Side-chain changes in a minibinder against an acyl carrier protein

The target is an acyl carrier protein from Chloroflexota, possibly one domain of a larger chain. The site is a mostly helical surface with adjoining loops, mixing hydrophobic and charged residues. A 69-residue minibinder meets it mainly through its own helices 3 and 4. All structures and binding outcomes here come from computation, not measurement.

Target sequence: MADTTQRVIQVVARELRTPESSITAASKFQEDLGADSLALTRLGMALETEFGCTVLDDDAELIVTVGGMVTYIEGRLAA

Starting binder: MSVREEVEELASHSGDEELKRRIREKAEDPAFAEEVASSVAYGRANLSEEEADRLYRRLLRAAEKELNR

Computed backbone of the complex, before any changes:
Amino acid sequence: MADTTQRVIQVVARELRTPESSITAASKFQEDLGADSLALTRLGMALETEFGCTVLDDDAELIVTVGGMVTYIEGRLAA
Amino acid sequence: MSVREEVEELASHSGDEELKRRIREKAEDPAFAEEVASSVAYGRANLSEEEADRLYRRLLRAAEKELNR
């Protein structure tokens, strides 16, 4: 199975229509990947579906980078 | 489903008539309309009714943020 980082990148690439090869942990959802508030909301739901976890609305707004989202999801899964 | 139908789908989940009007007006901007359409289409294709309802409530909140930018 792909690790959490790889799985997050796959979902982000699909939902934001961005090549997987252009996405790194340092990529910023809004500044680098062009996501607005609506896209981030959809992405959060897509990540909940992929991982079977809950991504809280208020937390998603504070998560700036792909790597930050990976860390958040790993924390939700460990809980 | 067309972009306009998807915008109406989102707007119809609000009981706030003023927010509905603002969403419809903002949807004249193609970037906003396309993102609403992508999000509604995502929910239709991938989510249960209960999950999609949660998505739509979150999208209405996000749309309000975009309207206030």

Each trial modifies the best design so far, the incumbent. Changes are always in the binder, and target residues are labelled as such.

Trial 1 is p.Tyr42Asn/p.Glu51Met/p.Lys65Tyr. Tyr42, in helix 3, lies against target Glu15, Arg42 and Ala46. In helix 4, Glu51 grazes target Met45 and Lys65 pairs with target Glu61. With these changes, the binder is predicted to hold far more loosely. It cannot be placed reliably, so its contacts are unknown. Losing the ring or the salt bridge could be responsible.

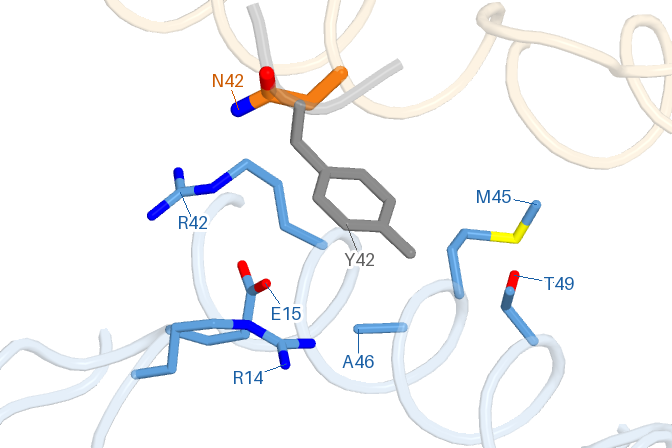
Close-up of p.Tyr42Asn near target Glu15, Arg42 and Ala46, with the old side chain gray, the new one orange and target residues blue. Throughout, dashed lines are the polar contacts of just the one model drawn; the discussion ignores those that don't recur across predictions.

Trial 2 is p.Arg54Pro, in helix 4, where the arginine forms a salt bridge with target Glu48. The predicted effect on binding is a large reduction, with no dependable pose. Proline removes the charge and lacks a backbone NH, so it may also distort the helix.

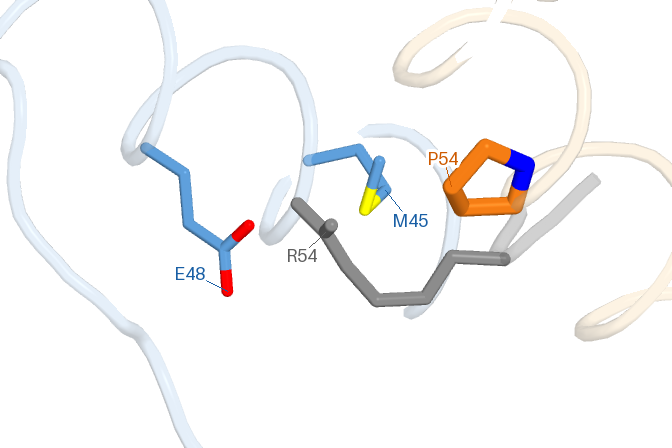
The p.Arg54Pro variant laid onto the earlier pose, beside target Met45 and Glu48.

Trial 3 is p.Leu59Met. Leu59, in helix 4, rests against target Leu38 and Thr41. This variant is probably looser than the incumbent, and its placement is uncertain. Since methionine is also hydrophobic, leucine's compact, branched shape may be what matters.

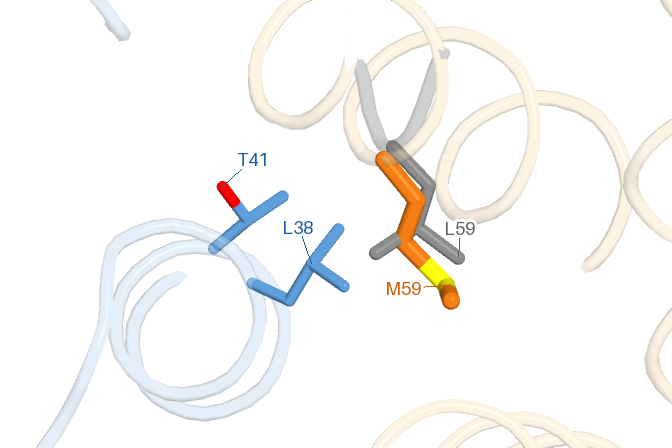
Position 59 with p.Leu59Met, near target Leu38 and Thr41.

Trial 4 is p.Phe32Leu/p.Glu35Gln/p.Lys65Arg. In helix 3, Phe32 and Glu35 both touch target Leu38. Glu35 also pairs with target Arg42, hydrogen-bonds to the target Ala39 backbone and sits near the like charge of target Asp36. Lys65 pairs with target Glu61. Introduce these and you get a steep decline in predicted binding. No trustworthy pose emerges, though the neutralized glutamate is one plausible cause.

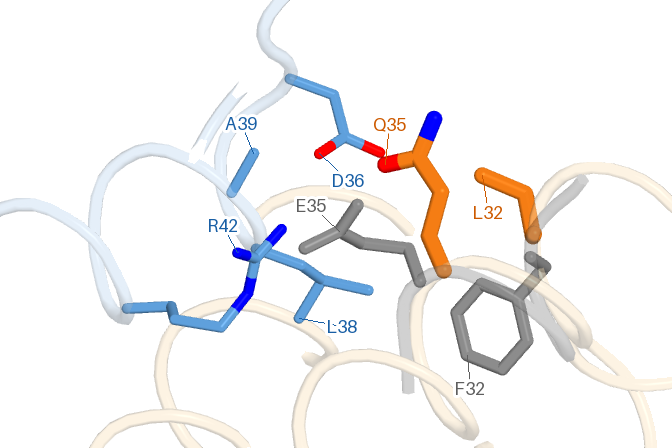
Changes p.Glu35Gln and p.Phe32Leu, with target Asp36, Leu38, Ala39 and Arg42.

Trial 5 is p.Ser38Ile, in helix 3, where the serine hydrogen-bonds to target Arg17. Modelled in complex, the variant appears to be a stronger binder, and it becomes the incumbent. Ile38 gives up that bond and leans on target Arg42. Arginine has a hydrocarbon stem, and covering it may be worth more than an exposed hydrogen bond.

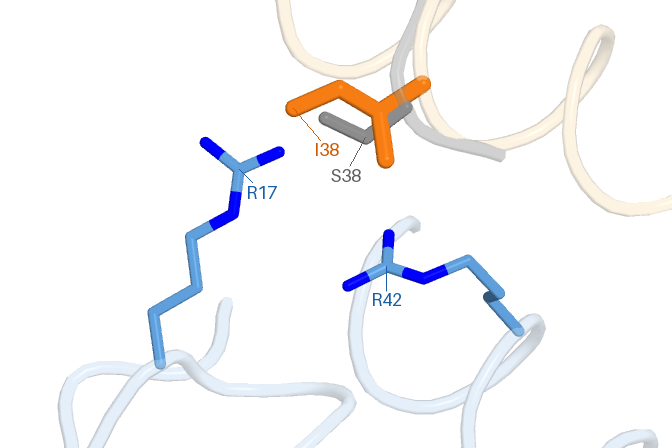
Position 38 with p.Ser38Ile, near target Arg17 and Arg42.

Trial 6 is p.Ser39Gln/p.Leu59Gly/p.Arg61Gln. Ser39, in helix 3, hydrogen-bonds to target Arg42, Leu59 touches target Leu38 and Thr41, and Arg61, in helix 4, pairs with target Asp57. Against the incumbent, predicted binding is far weaker, with no reliable pose. Glycine probably leaves a cavity and loosens the helix, but the other changes may contribute.

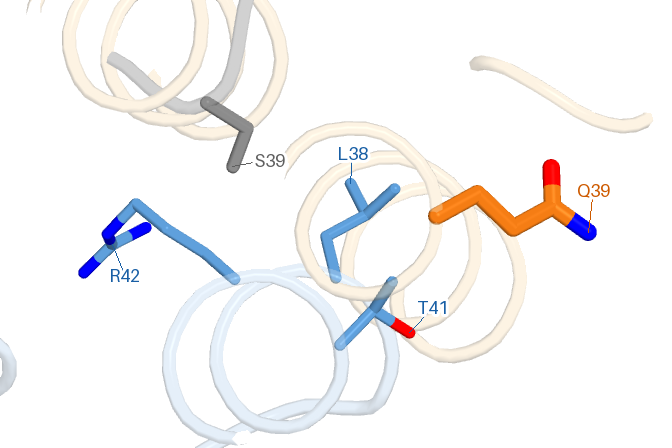
The variant containing p.Ser39Gln laid onto the earlier pose, beside target Leu38, Thr41 and Arg42.

Trial 7 is p.Glu51Ala/p.Leu55Phe/p.Arg58Phe, all in helix 4. Glu51 brushes target Met45, and Leu55 contacts target Thr41 and Met45. Arg58 pairs with target Glu48, hydrogen-bonds to the target Val55 backbone and touches target Asp57. Once these are in, the binder is expected to bind more tightly, so all three carry forward.

Ala51 still only brushes target Met45. Phe55 keeps leucine's contacts and adds target Arg42, while Phe58 lies against target Leu56 and Asp57. Elsewhere, Tyr42 trades target Glu15 for Met45, Arg54 reaches the target Leu56 backbone, Lys65 touches target Ser37, and Arg61 releases target Asp57. Broader hydrophobic coverage may outweigh the lost salt bridges, though no change is isolated.

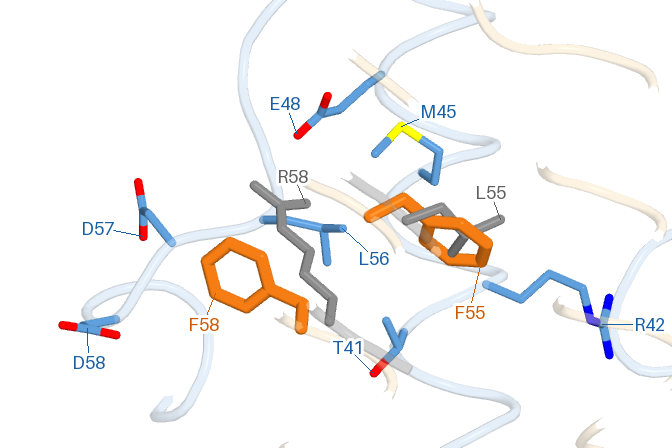
Changes p.Arg58Phe and p.Leu55Phe, with target Thr41, Arg42, Met45, Glu48, Leu56 and Asp57.

Trial 8 is p.Glu66Lys. Glu66, in helix 4, sits close to the negative target Asp36 and hydrogen-bonds to both the side chain and backbone of target Ser37. The computed effect is a large reduction in binding. Lys66 does pair with target Asp36 and touch target Leu38, but glutamate's hydrogen bonds disappear, as does the Lys65 contact with target Ser37. A new bond from the Ala62 backbone to that serine apparently cannot compensate. The carboxylate's bonds seem to matter more than the nearby repulsion.

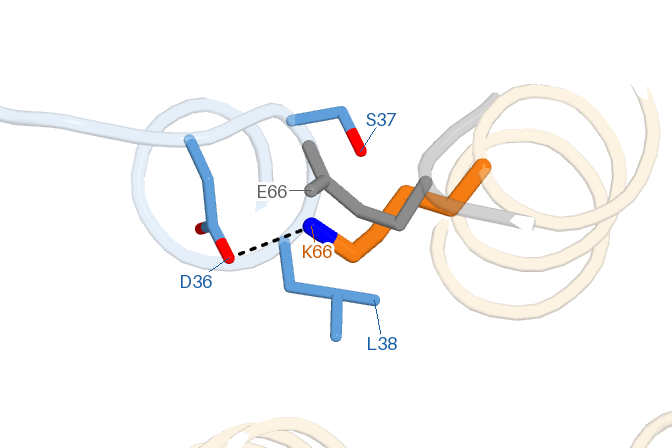
Position 66 with p.Glu66Lys, near target Asp36, Ser37 and Leu38.

Trial 9 is p.Ala63Phe, in helix 4, where alanine only just reaches target Leu38. The prediction is much looser binding than the incumbent's. Phe63 gains contact with that leucine, and Tyr42 hydrogen-bonds to target Thr49. However, Phe32, Glu35 and Ile38 lose contact with target Leu38, Ala39 and Arg42, respectively. The ring probably acts as a wedge, displacing helix 3.

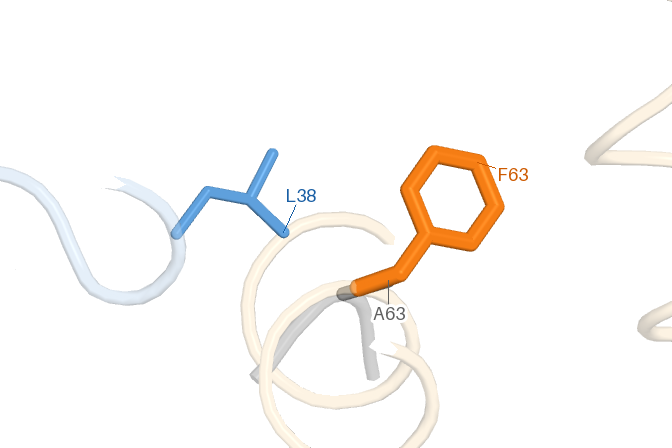
Position 63 with p.Ala63Phe, next to target Leu38.

Trial 10 is p.Leu47Phe/p.Leu59Asp/p.Ala63Leu. Leu47, in a loop, touches target Met45, while Leu59 and, lightly, Ala63 meet target Leu38. Make these changes and predicted binding falls sharply, leaving no credible pose. Burying an aspartate against leucine is a likely cost, and added bulk at 63 could be another.

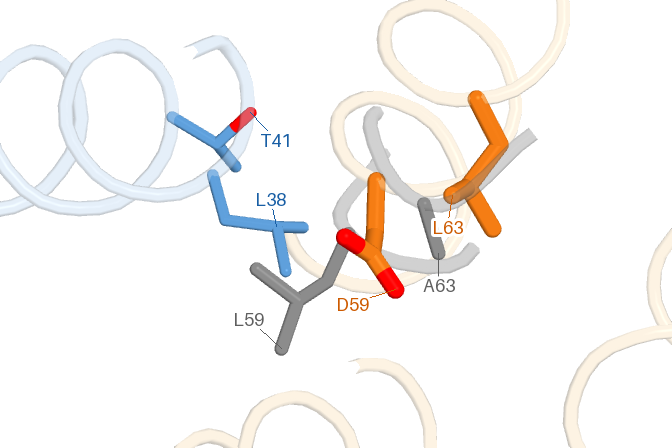
Changes p.Leu59Asp and p.Ala63Leu, with target Leu38 and Thr41.

Trial 11 is p.Arg54Ile/p.Ala62Trp/p.Lys65Asn. Arg54 engages target Glu48 and the target Leu56 backbone. Ala62, in helix 4, sits against target Ser37 and Leu38, and Lys65 meets target Ser37 and Glu61. As modelled, this looks like a much weaker binder, and its position is unresolved. Removing salt bridges and crowding an alanine site could each hurt.

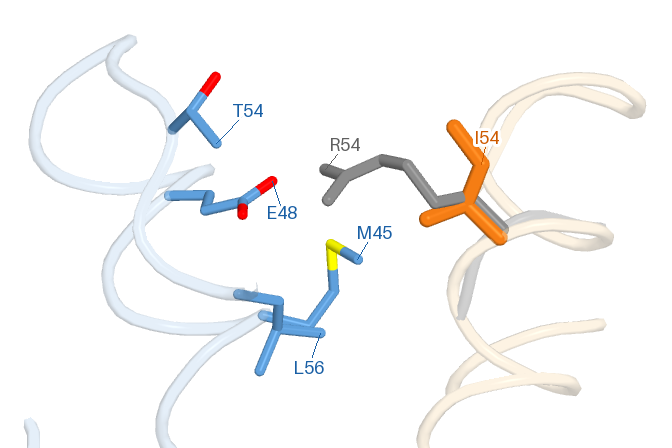
The variant containing p.Arg54Ile laid onto the earlier pose, beside target Met45, Glu48, Thr54 and Leu56.

Trial 12 is p.Ile38Trp/p.Leu59Met/p.Ala62Leu. Ile38 covers target Arg42, Leu59 meets target Leu38 and Thr41, and Ala62 meets target Ser37 and Leu38. Compared with the incumbent, it is predicted to be far weaker and has no settled pose. Met59 was already unfavorable alone, and the larger residues at 38 and 62 may add crowding.

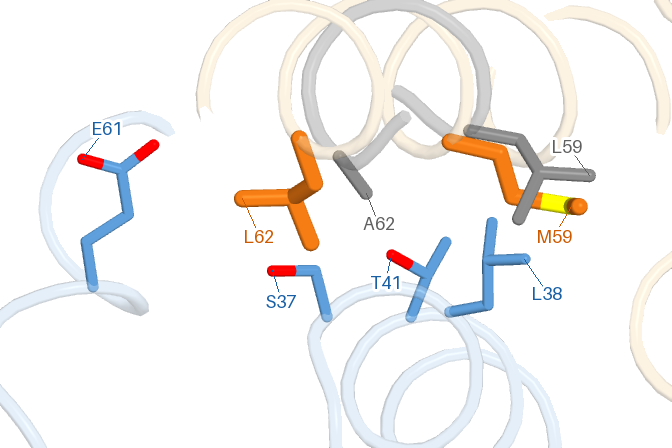
Changes p.Ala62Leu and p.Leu59Met, with target Ser37, Leu38, Thr41 and Glu61.

Trial 13 is p.Ile38Asp/p.Tyr42Leu/p.Arg61His. Ile38 touches target Arg42, Tyr42 spans target Arg42, Met45 and Ala46, and Arg61 now pairs with target Asp58 and Glu61. So altered, the binder is expected to bind more loosely. Asp38 stays against target Arg42 and pairs with target Arg17, and Glu35 bonds to the target Ala39 backbone. But Leu42 misses target Ala46, and His61 merely grazes target Glu61. The losses seem to outweigh the gains.

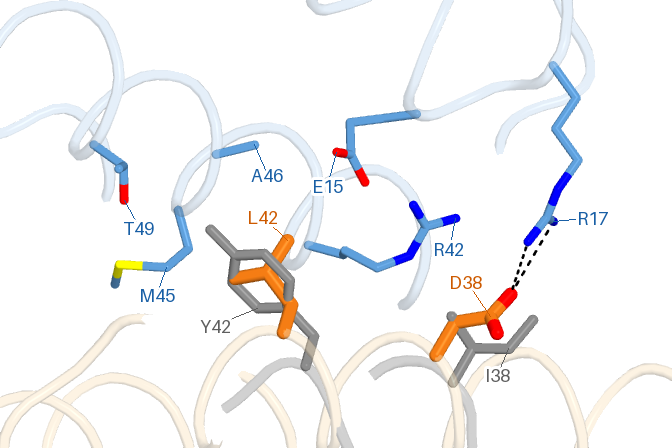
Changes p.Tyr42Leu and p.Ile38Asp, with target Arg17, Arg42, Met45 and Ala46.

Trial 14 is p.Met1Arg/p.Tyr42Phe/p.Gly43Ala. Neither the N-terminal Met1 nor Gly43, in helix 3, has a lasting target contact, while Tyr42 spans target Arg42, Met45 and Ala46. The predicted effect is an improvement, making this the incumbent. Phe42 keeps the same partners and the other two stay out of contact, so contacts don't explain the gain. Alanine may steady the helix, or shedding the hydroxyl may ease burial.

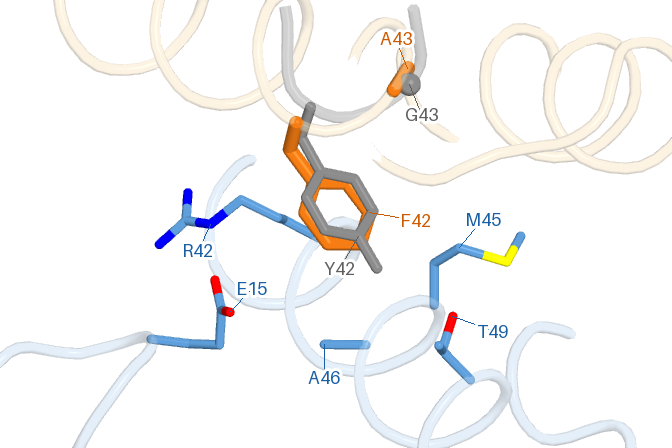
Changes p.Tyr42Phe and p.Gly43Ala, with target Arg42, Met45 and Ala46.

Trial 15 is p.Ser39Gln alone. Ser39 now only skims target Leu38 and Arg42. This one is probably looser than the incumbent. Gln39 hydrogen-bonds to the target Leu38 backbone and presses on target Arg42, and helix 4 gains some contacts, but Ile38 and Phe42 both lose that arginine. The longer side chain may be displacing better partners.

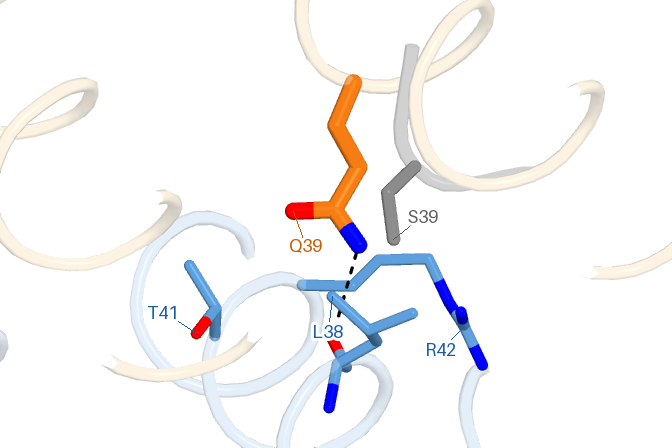
Position 39 with p.Ser39Gln, near target Leu38, Thr41 and Arg42.

Trial 16 is p.Glu35Leu. Glu35 touches target Leu38 and pairs with target Arg42, close to target Asp36. Introduce leucine and you get a large decline in predicted binding. Leu35 keeps the leucine contact and removes the repulsion, so the lost salt bridge is the likely cause. That would also fit the glutamine in trial 4.

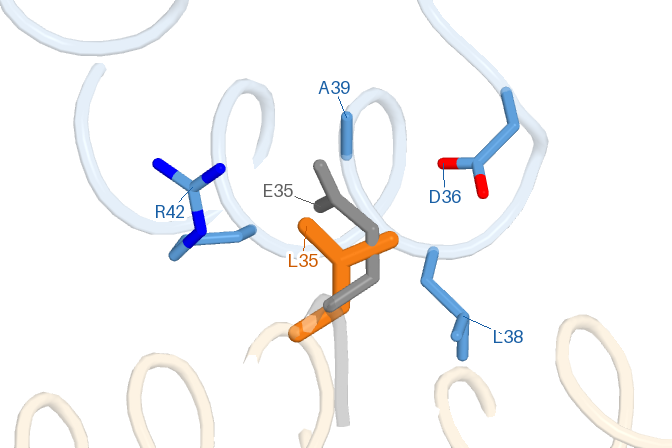
Position 35 with p.Glu35Leu, near target Asp36, Leu38, Ala39 and Arg42.

The best design is that of trial 14, carrying p.Met1Arg/p.Ser38Ile/p.Tyr42Phe/p.Gly43Ala/p.Glu51Ala/p.Leu55Phe/p.Arg58Phe. It is predicted to bind far better than the start, with a confidently modelled interface.

Final binder: RSVREEVEELASHSGDEELKRRIREKAEDPAFAEEVAISVAFARANLSEEAADRFYRFLLRAAEKELNR

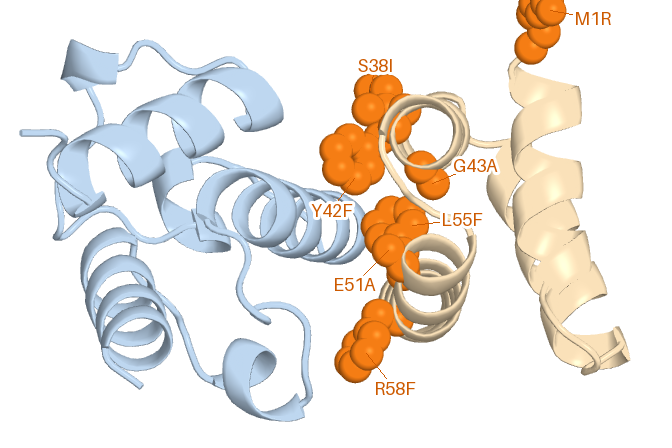
The final complex, with the target pale blue, the binder pale orange and side chains that differ from the start as orange spheres.

For this target, the predictions favor a hydrophobic center. Binder Phe32 and Leu59 meet target Leu38, Ile38 covers target Arg42, and Phe42, Leu47 and Phe55 gather around target Met45, with Phe58 on target Leu56. The rings at 42, 55 and 58 arrived alongside other changes, so their individual value is uncertain.

Around that center, the predictions favor Glu35 paired with target Arg42, Glu66 bonded to target Ser37, and Arg54 facing target Glu48. Basic residues at 61 and 65 suit target Asp58 and Glu61, though they were only varied in combinations. Small residues are preferred at 39 and 63, and probably at 62. The changes to avoid are added bulk at those positions, proline at 54, replacing Leu59, and removing either glutamate just because it sits near target Asp36.